# Fitting a minibinder to a DUF2693 domain-containing protein

The surface this minibinder covers on its target, a DUF2693 domain-containing protein, is mostly helical. Methionines, tryptophans and a phenylalanine form a hydrophobic patch, with positively charged lysine and arginine side chains alongside.

Target sequence: MATNFKNQMRELMKQAWMLVKVYGFSMADAMKQAWQVLKLKAALKKGVVKFFYQKLNGEIRCTWGTLKEDLIPETKGTERKKNDSLITYYDNEKAAFRSFKIANLIKVG

Starting binder, 89 residues: MDLDLSEQALELLLAMLAVAKESVDEIEFEDDDEPIRLTPRMRRGTDRFVAFAERNDGMTFESKEEFAQEFFRYGIRGFREQRRAARRQ

Predicted starting complex, target first:
């Protein structure tokens, strides 16, 4: 419902500054990272997306994930708390939800 | 490649951030609801980014004015906070 660019730009800027404050990114690197996160979130809502991120153990995960409503399990009566530092997605290959830090996103596509 | 398109959009956003950083001492606002005065440089940067993003990244903008207001509000606040944090060192 809040589909328009005002909310996306607010999120972009909040995430960029969080990356600066928490992870020590330069603002340029933070904007680059936040922009990639914005693109990934938009693509996840539209279907299954290929993307790469670094796991906590240092290994790179290439995965196919989605958050499109008709492709994920129903989550009855559960409302997830907003977490600006994480992306949660449904792993299409493993049939399970996974989360990773936005700071660790490597690329989309 | 999608990364190439993202890199160009990023360059335009960084140009807008440079304007925001230079405006930290010149633009006053106290309230999230109070509109800021957008300078010609701010408007030019906004126009360039929006035109590129609509053409190449498939984005739509309901209001360039609202986008610019949010961008520069958060940009200027962020640089002020960064300056304040640096002074604590």
């Amino acid at each position: 419902m809040a589909t328009n660019f005002k909310n996306q730009m607010r999120e972009l800027m909040k995430q960029a500054w969080m990356l600066v404050k928490v992870y020590g990114f330069s603002m340029a690197d933070a904007m680059k990272q936040a922009w990639q996160v914005l693109k990934l979130k938009a693509a996840l809502k539209k279907g299954v997306v290929k993307f790469f991120y670094q796991k906590l153990n240092g290994e790179i995960r290439c995965t196919w994930g989605t958050l499109k409503e008709d492709l994920i399990p129903e989550t009855k009566g559960t409302e997830r708390k907003k977490n600006d530092s994480l992306i949660t997605y449904y792993d299409n290959e493993k049939a399970a939800f996974r989360s990773f830090k936005i700071a660790n996103l490597i690329k989309v596509g | 490649m999608d990364l190439d398109l993202s890199e160009q959009a990023l360059e335009l956003l960084l140009a807008m951030l440079a304007v925001a950083k230079e405006s930290v001492d010149e633009i006053e606002f106290e309230d999230d609801d109070e509109p800021i005065r957008l300078t010609p440089r701010m408007r030019r940067g906004t126009d360039r980014f929006v035109a590129f993003a609509e053409r190449n990244d498939g984005m739509t903008f309901e209001s360039k004015e609202e986008f610019a207001q949010e961008f520069f509000r958060y940009g200027i606040r962020g640089f002020r906070e960064q300056r304040r944090a640096a002074r604590r060192q």

In the binder's first helix, A9, L10, L13, L14 and L17 together cover target M27, A28, M31, K32 and W35. Binder F49, in the second helix, also meets target W35, while loop residues M59 and F61 rest on target F5. The third helix places F67 against target F5 and M9, F71 and Y74 against target M13, and F79 and Q82 against target W17. Binder E70 forms a salt bridge with target R10.

All structures and effects described here come from a prediction model, so real binding may differ. Each candidate is made from, and compared with, the template: the best design so far.

## 1. L14I, G75N and F79M

Together, L14I, G75N and F79M are expected to hurt. In the template, binder L14 rests on target A28 and M31, G75 grazes target M13 and W17, and F79 lies against target W17. The candidate has no reliable placement on the target, so its new contacts are unknown. Asparagine might crowd the space glycine leaves, or methionine might cover tryptophan less well than a ring does, but no swap can be blamed individually.

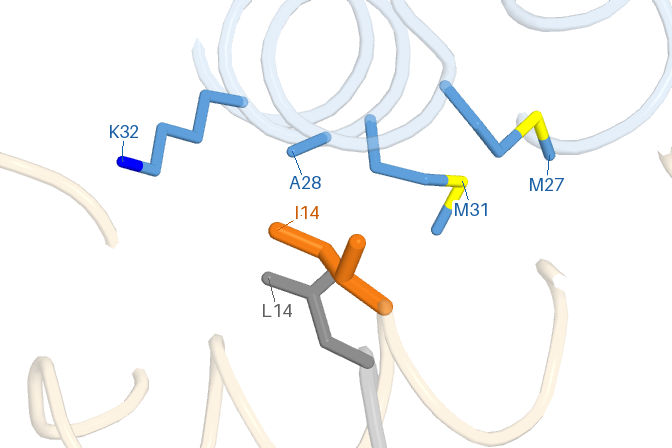
L14I is shown near target M27, A28, M31 and K32, with the old side chain gray, the new one orange and the target's residues blue. The close-ups each come from a single predicted structure, whose polar contacts are dashed; the text follows the consensus of the predictions, so the two can differ.

## 2. L13F

With L13F, the modelled interaction gets weaker. The leucine, in the binder's first helix, fits against target M31 and W35, whereas the phenylalanine version cannot be placed with confidence. A rigid ring may be too bulky here, even though it keeps the position hydrophobic.

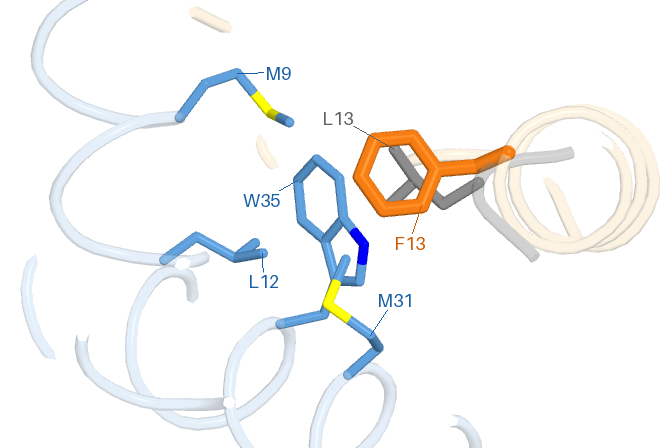
L13F is shown with target M9, L12, M31 and W35.

## 3. E81L

E81L is expected to hurt. Binder E81, in the third helix, has no consistent contact with the target, and leucine leaves the binding arrangement uncertain. The contacts do not explain this result.

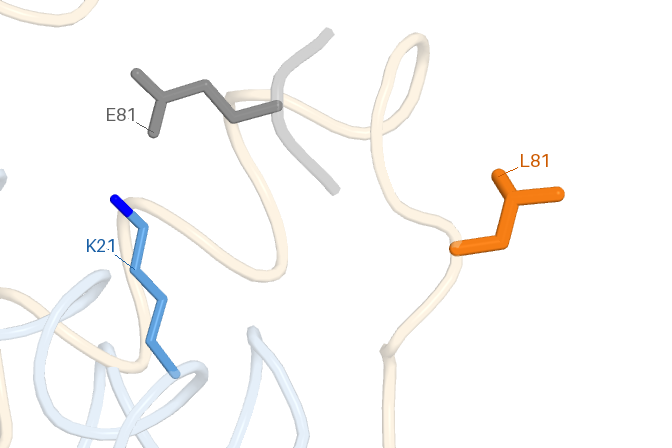
E81L is overlaid on the template's pose, beside target K21.

## 4. E81W

E81W also weakens the modelled interaction. There is no steady glutamate contact to lose, and no dependable pose emerges with tryptophan. Since both hydrophobic replacements fare poorly, glutamate may contribute indirectly, through its charge or by supporting the binder's helix.

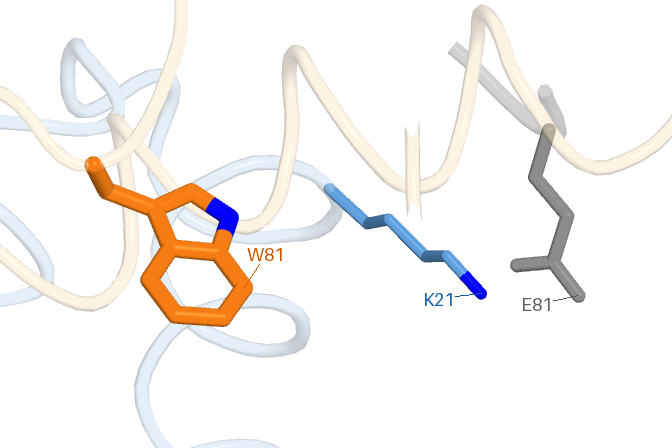
E81W is superimposed on the template's pose, with target K21 drawn.

## 5. E66R

The charge reversal E66R is expected to hurt. Binder E66, in the third helix, only brushes target K6, and the arginine candidate's position is unresolved. Even without a salt bridge, a negative side chain may suit the neighborhood of that lysine.

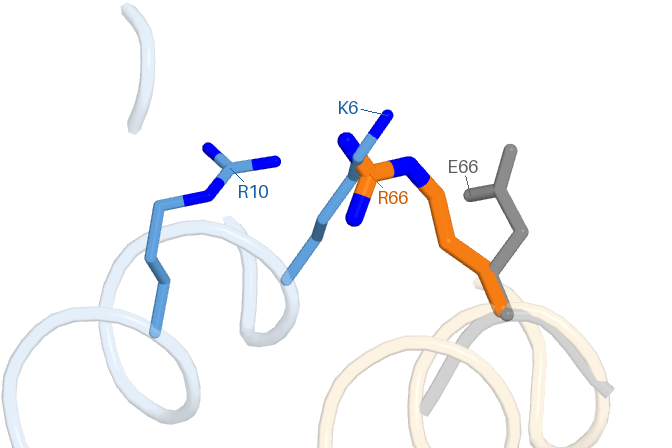
E66R is laid onto the template's pose, with target K6 and R10.

## 6. E70Q

After E70Q, the modelled interaction is weaker. Binder E70 lies against target K6 and pairs with target R10. Glutamine has nearly the same shape but no charge, so it cannot form that salt bridge. This is a plausible cause, although the candidate gives no trustworthy pose to confirm it.

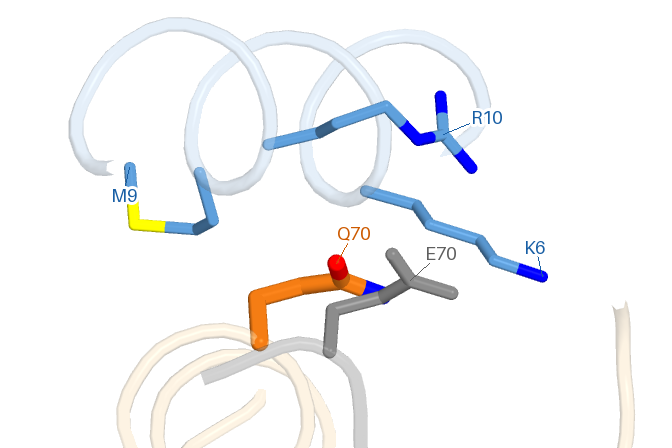
E70Q appears with target K6, M9 and R10.

## 7. E7Y, L13V and G78A

The combination of E7Y, L13V and G78A is expected to hurt. Beforehand, binder E7 has no stable target contact, L13 meets target M31 and W35, and G78 skims target W17. Afterward, the arrangement of the complex is unclear. Valine may fall short of leucine's reach, or either enlarged side chain may intrude, but these effects cannot be separated.

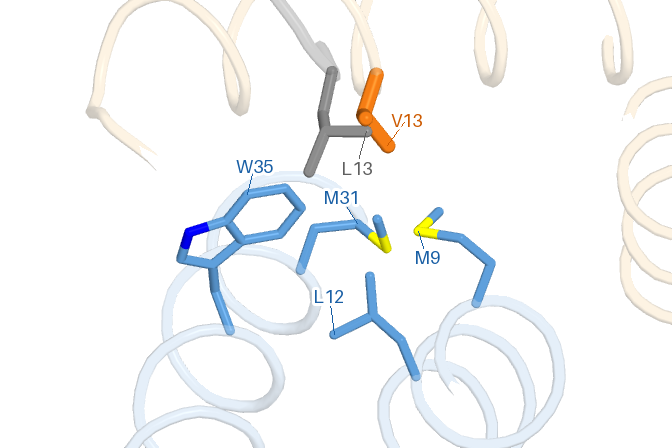
L13V is shown among target M9, L12, M31 and W35.

## 8. E66Y

E66Y makes the modelled interaction weaker. The binder's glutamate lightly touches target K6, while tyrosine's contacts cannot be assigned reliably. Both arginine and tyrosine remove a negative charge here, which may be their shared drawback.

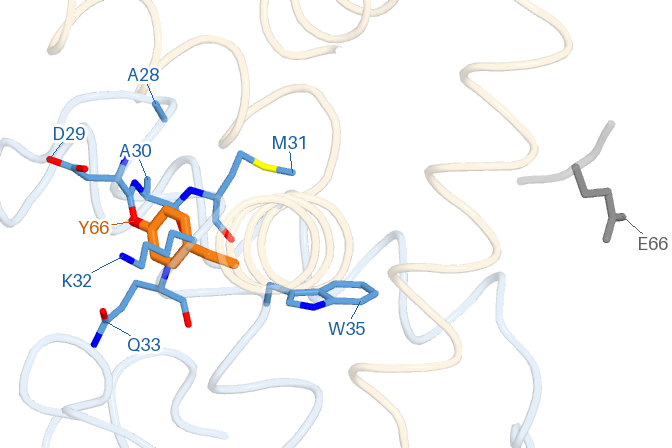
E66Y is overlaid on the template's pose, with target residues including A28, M31, K32 and W35.

## 9. F71Y

Adding a hydroxyl through F71Y is expected to hurt. Binder F71 presses against target M13, a favorable pairing of aromatic ring and methionine. The candidate has no convincing placement, perhaps because the hydroxyl would be buried without a hydrogen-bond partner.

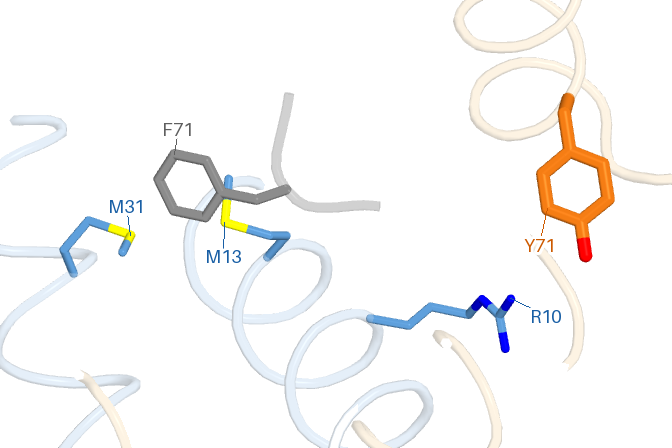
F71Y is laid onto the template's pose, with target R10, M13 and M31.

## 10. L10W

The swap L10W gives a weaker modelled interaction. Binder L10 sits against target M31 and K32, and with tryptophan the pose becomes doubtful. The much larger side chain may not fit between the helices. The starting design remains the template.

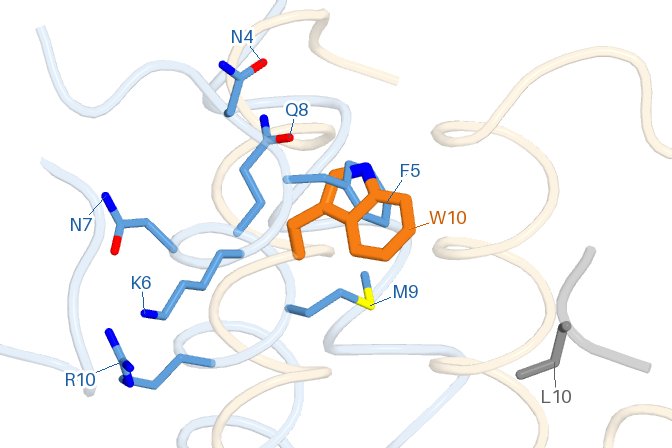
L10W is superimposed on the template's pose, with target residues N4 through R10.

## 11. D2P, D4V and L17M

Together, D2P, D4V and L17M are expected to help. Neither aspartate in the binder's N-terminal loop holds a steady target contact. Now binder P2 grazes target M1, and V4 rests on target W35. In the first helix, M17 keeps leucine's contacts with target M27 and M31 and also reaches target M13.

The binder shifts as well. Its L10 trades target M31 for W35, L14 gains target K32, and F49 gains target F5, while A9 and L13 leave target W35. A nonpolar valine beside tryptophan and a longer, flexible methionine both plausibly suit this patch, but the credit belongs to the group. This candidate becomes the template.

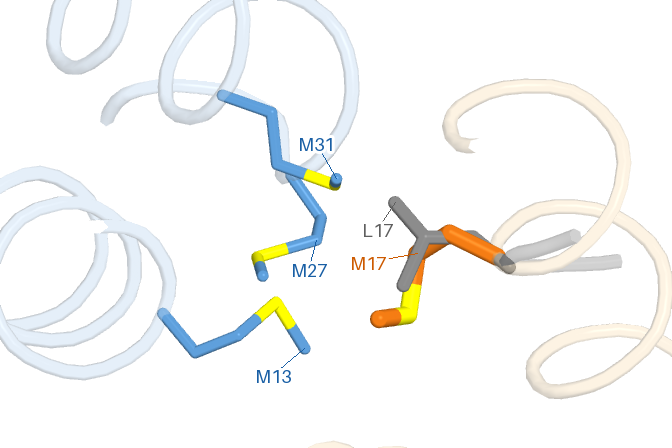
L17M is shown with target M13, M27 and M31.

## 12. Q82E

With Q82E, the modelled interaction gets weaker. In the new template, binder Q82 leans on target V20, whereas glutamate only brushes target W17. The pose moves: binder L10 loses target W35, and L14 exchanges target M31 and K32 for M27. Binder E7 gains a salt bridge to target K32 and Y74 meets target K14, apparently without compensating. A charge may be poorly suited to this nonpolar spot, and Q82 stays.

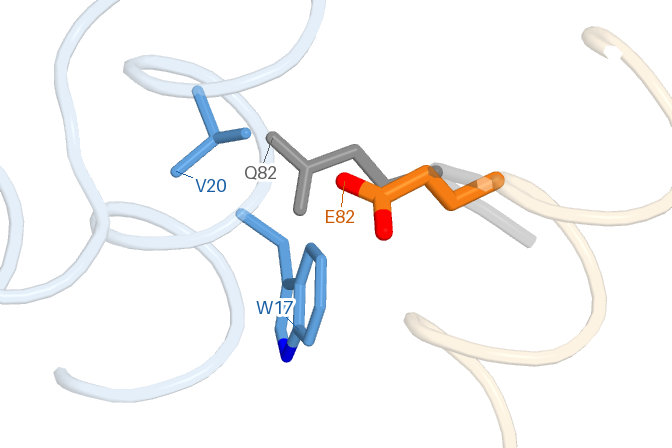
Q82E appears beside target W17 and V20.

## 13. V4L

V4L leaves the modelled interaction about the same. Either side chain at this binder loop position lies against target W35, suggesting that leucine's extra reach adds little. The template keeps valine.

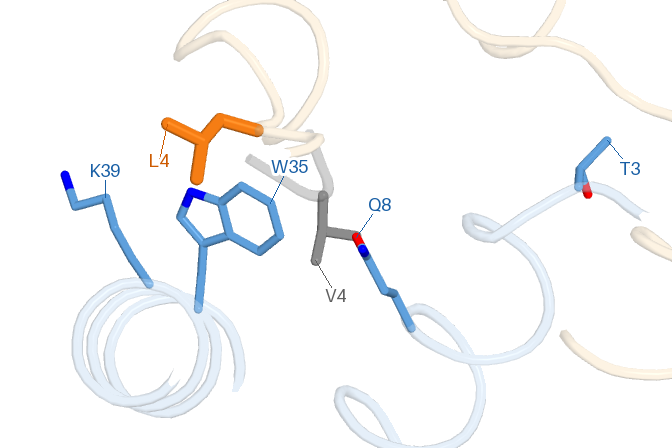
V4L is shown with target T3, Q8, W35 and K39.

## 14. L14I

On its own, L14I makes the modelled interaction much stronger. Isoleucine touches the same target residues as leucine: A28, M31 and K32. The gains appear elsewhere. Binder P2 and V4 form backbone hydrogen bonds with target Q8, and the backbone of binder T60 bonds to that of target A2. Isoleucine branches closer to the main chain, which may adjust how the helix sits and let the loops settle.

This swap is carried forward. It also appears in candidate 1, with other swaps and on a different template, so a combination that is expected to hurt can contain a swap worth retesting.

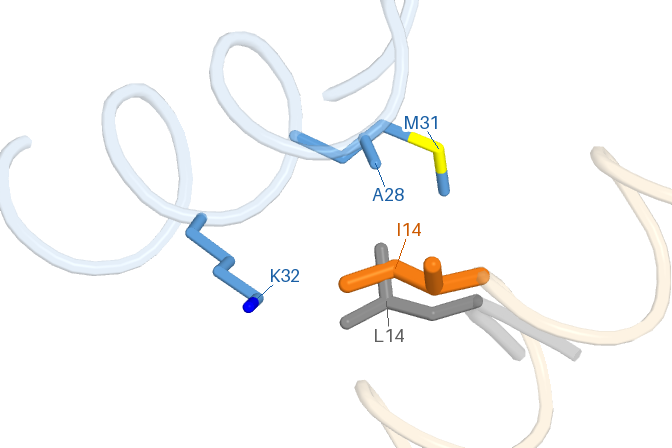
L14I is shown against target A28, M31 and K32.

## 15. E7P

E7P is expected to hurt. Binder E7 now rests against target W35, and proline keeps no steady target contact. Binder L3 also loses target K39, and V4 loses its backbone hydrogen bond to target Q8, although E11 gains a salt bridge with target K32. Proline's constrained backbone, early in the first helix, may redirect the preceding loop. The template retains E7.

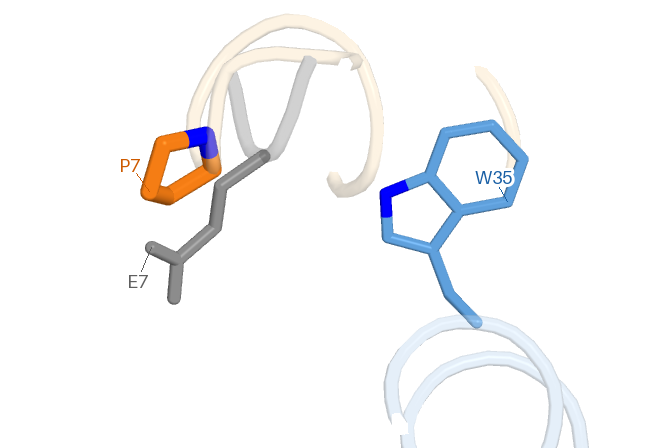
E7P appears next to target W35.

## 16. Y74D

With Y74D, the modelled interaction gets stronger. Binder Y74 lies against target M13 and W17, and aspartate replaces that packing with a hydrogen bond to target W17. Tryptophan's ring NH is a hydrogen-bond donor, so a short acceptor may suit this spot better than a bulky ring. The swap joins the template.

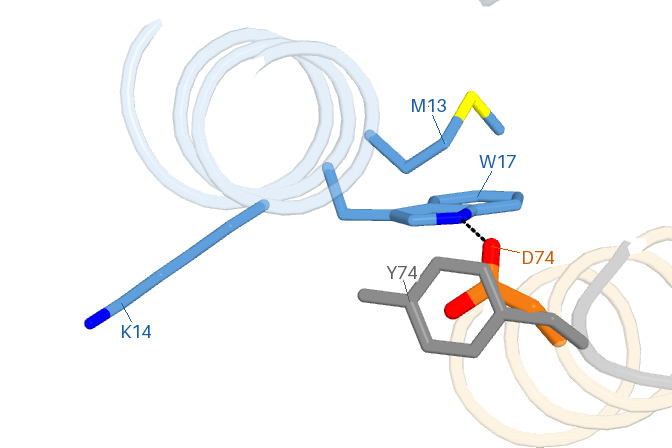
Y74D is shown with target M13, K14 and W17.

## The resulting design

Candidate 16 is the best overall. It carries D2P, D4V, L14I, L17M and Y74D, and its modelled interaction is much stronger than the starting design's, with a confidently predicted interface.

Final sequence: MPLVLSEQALELLIAMMAVAKESVDEIEFEDDDEPIRLTPRMRRGTDRFVAFAERNDGMTFESKEEFAQEFFRDGIRGFREQRRAARRQ

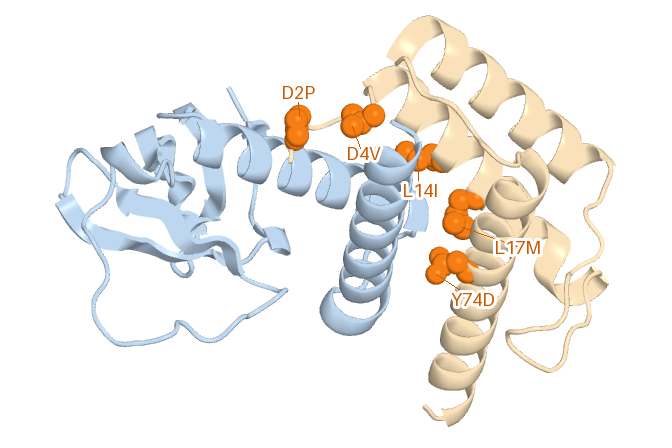
The whole final complex is shown with the target pale blue, the binder pale orange and the side chains that differ from the start as orange spheres.

## What this target wants from a binder

The predictions favor medium-sized hydrophobic side chains along the binder's first helix: L10 against target M31, K32 and W35, I14 against target A28, M31 and K32, and M17 among the target's methionines. Aromatic rings extend the cover, with binder F49, F61 and F67 joining M59 around target F5, F71 on target M13, and F79 on target W17 and M27.

They also favor an N-terminal loop whose backbone can hydrogen-bond to target Q8 and W35, with binder L3, L5 and E7 lying against that tryptophan. Valine and leucine perform alike where compared at binder position 4. In the third helix, the preferred polar residues are a negative E70 for target R10, a hydrogen-bonding D74 for target W17, and a neutral Q82 beside target V20.

On the templates tested, the predictions argue against bulky aromatics at binder positions 10 and 13, tyrosine at 71, proline at 7 and glutamate at 82. They also favor keeping the binder's glutamates at 66 and 81, even though these make little or no direct contact with the target.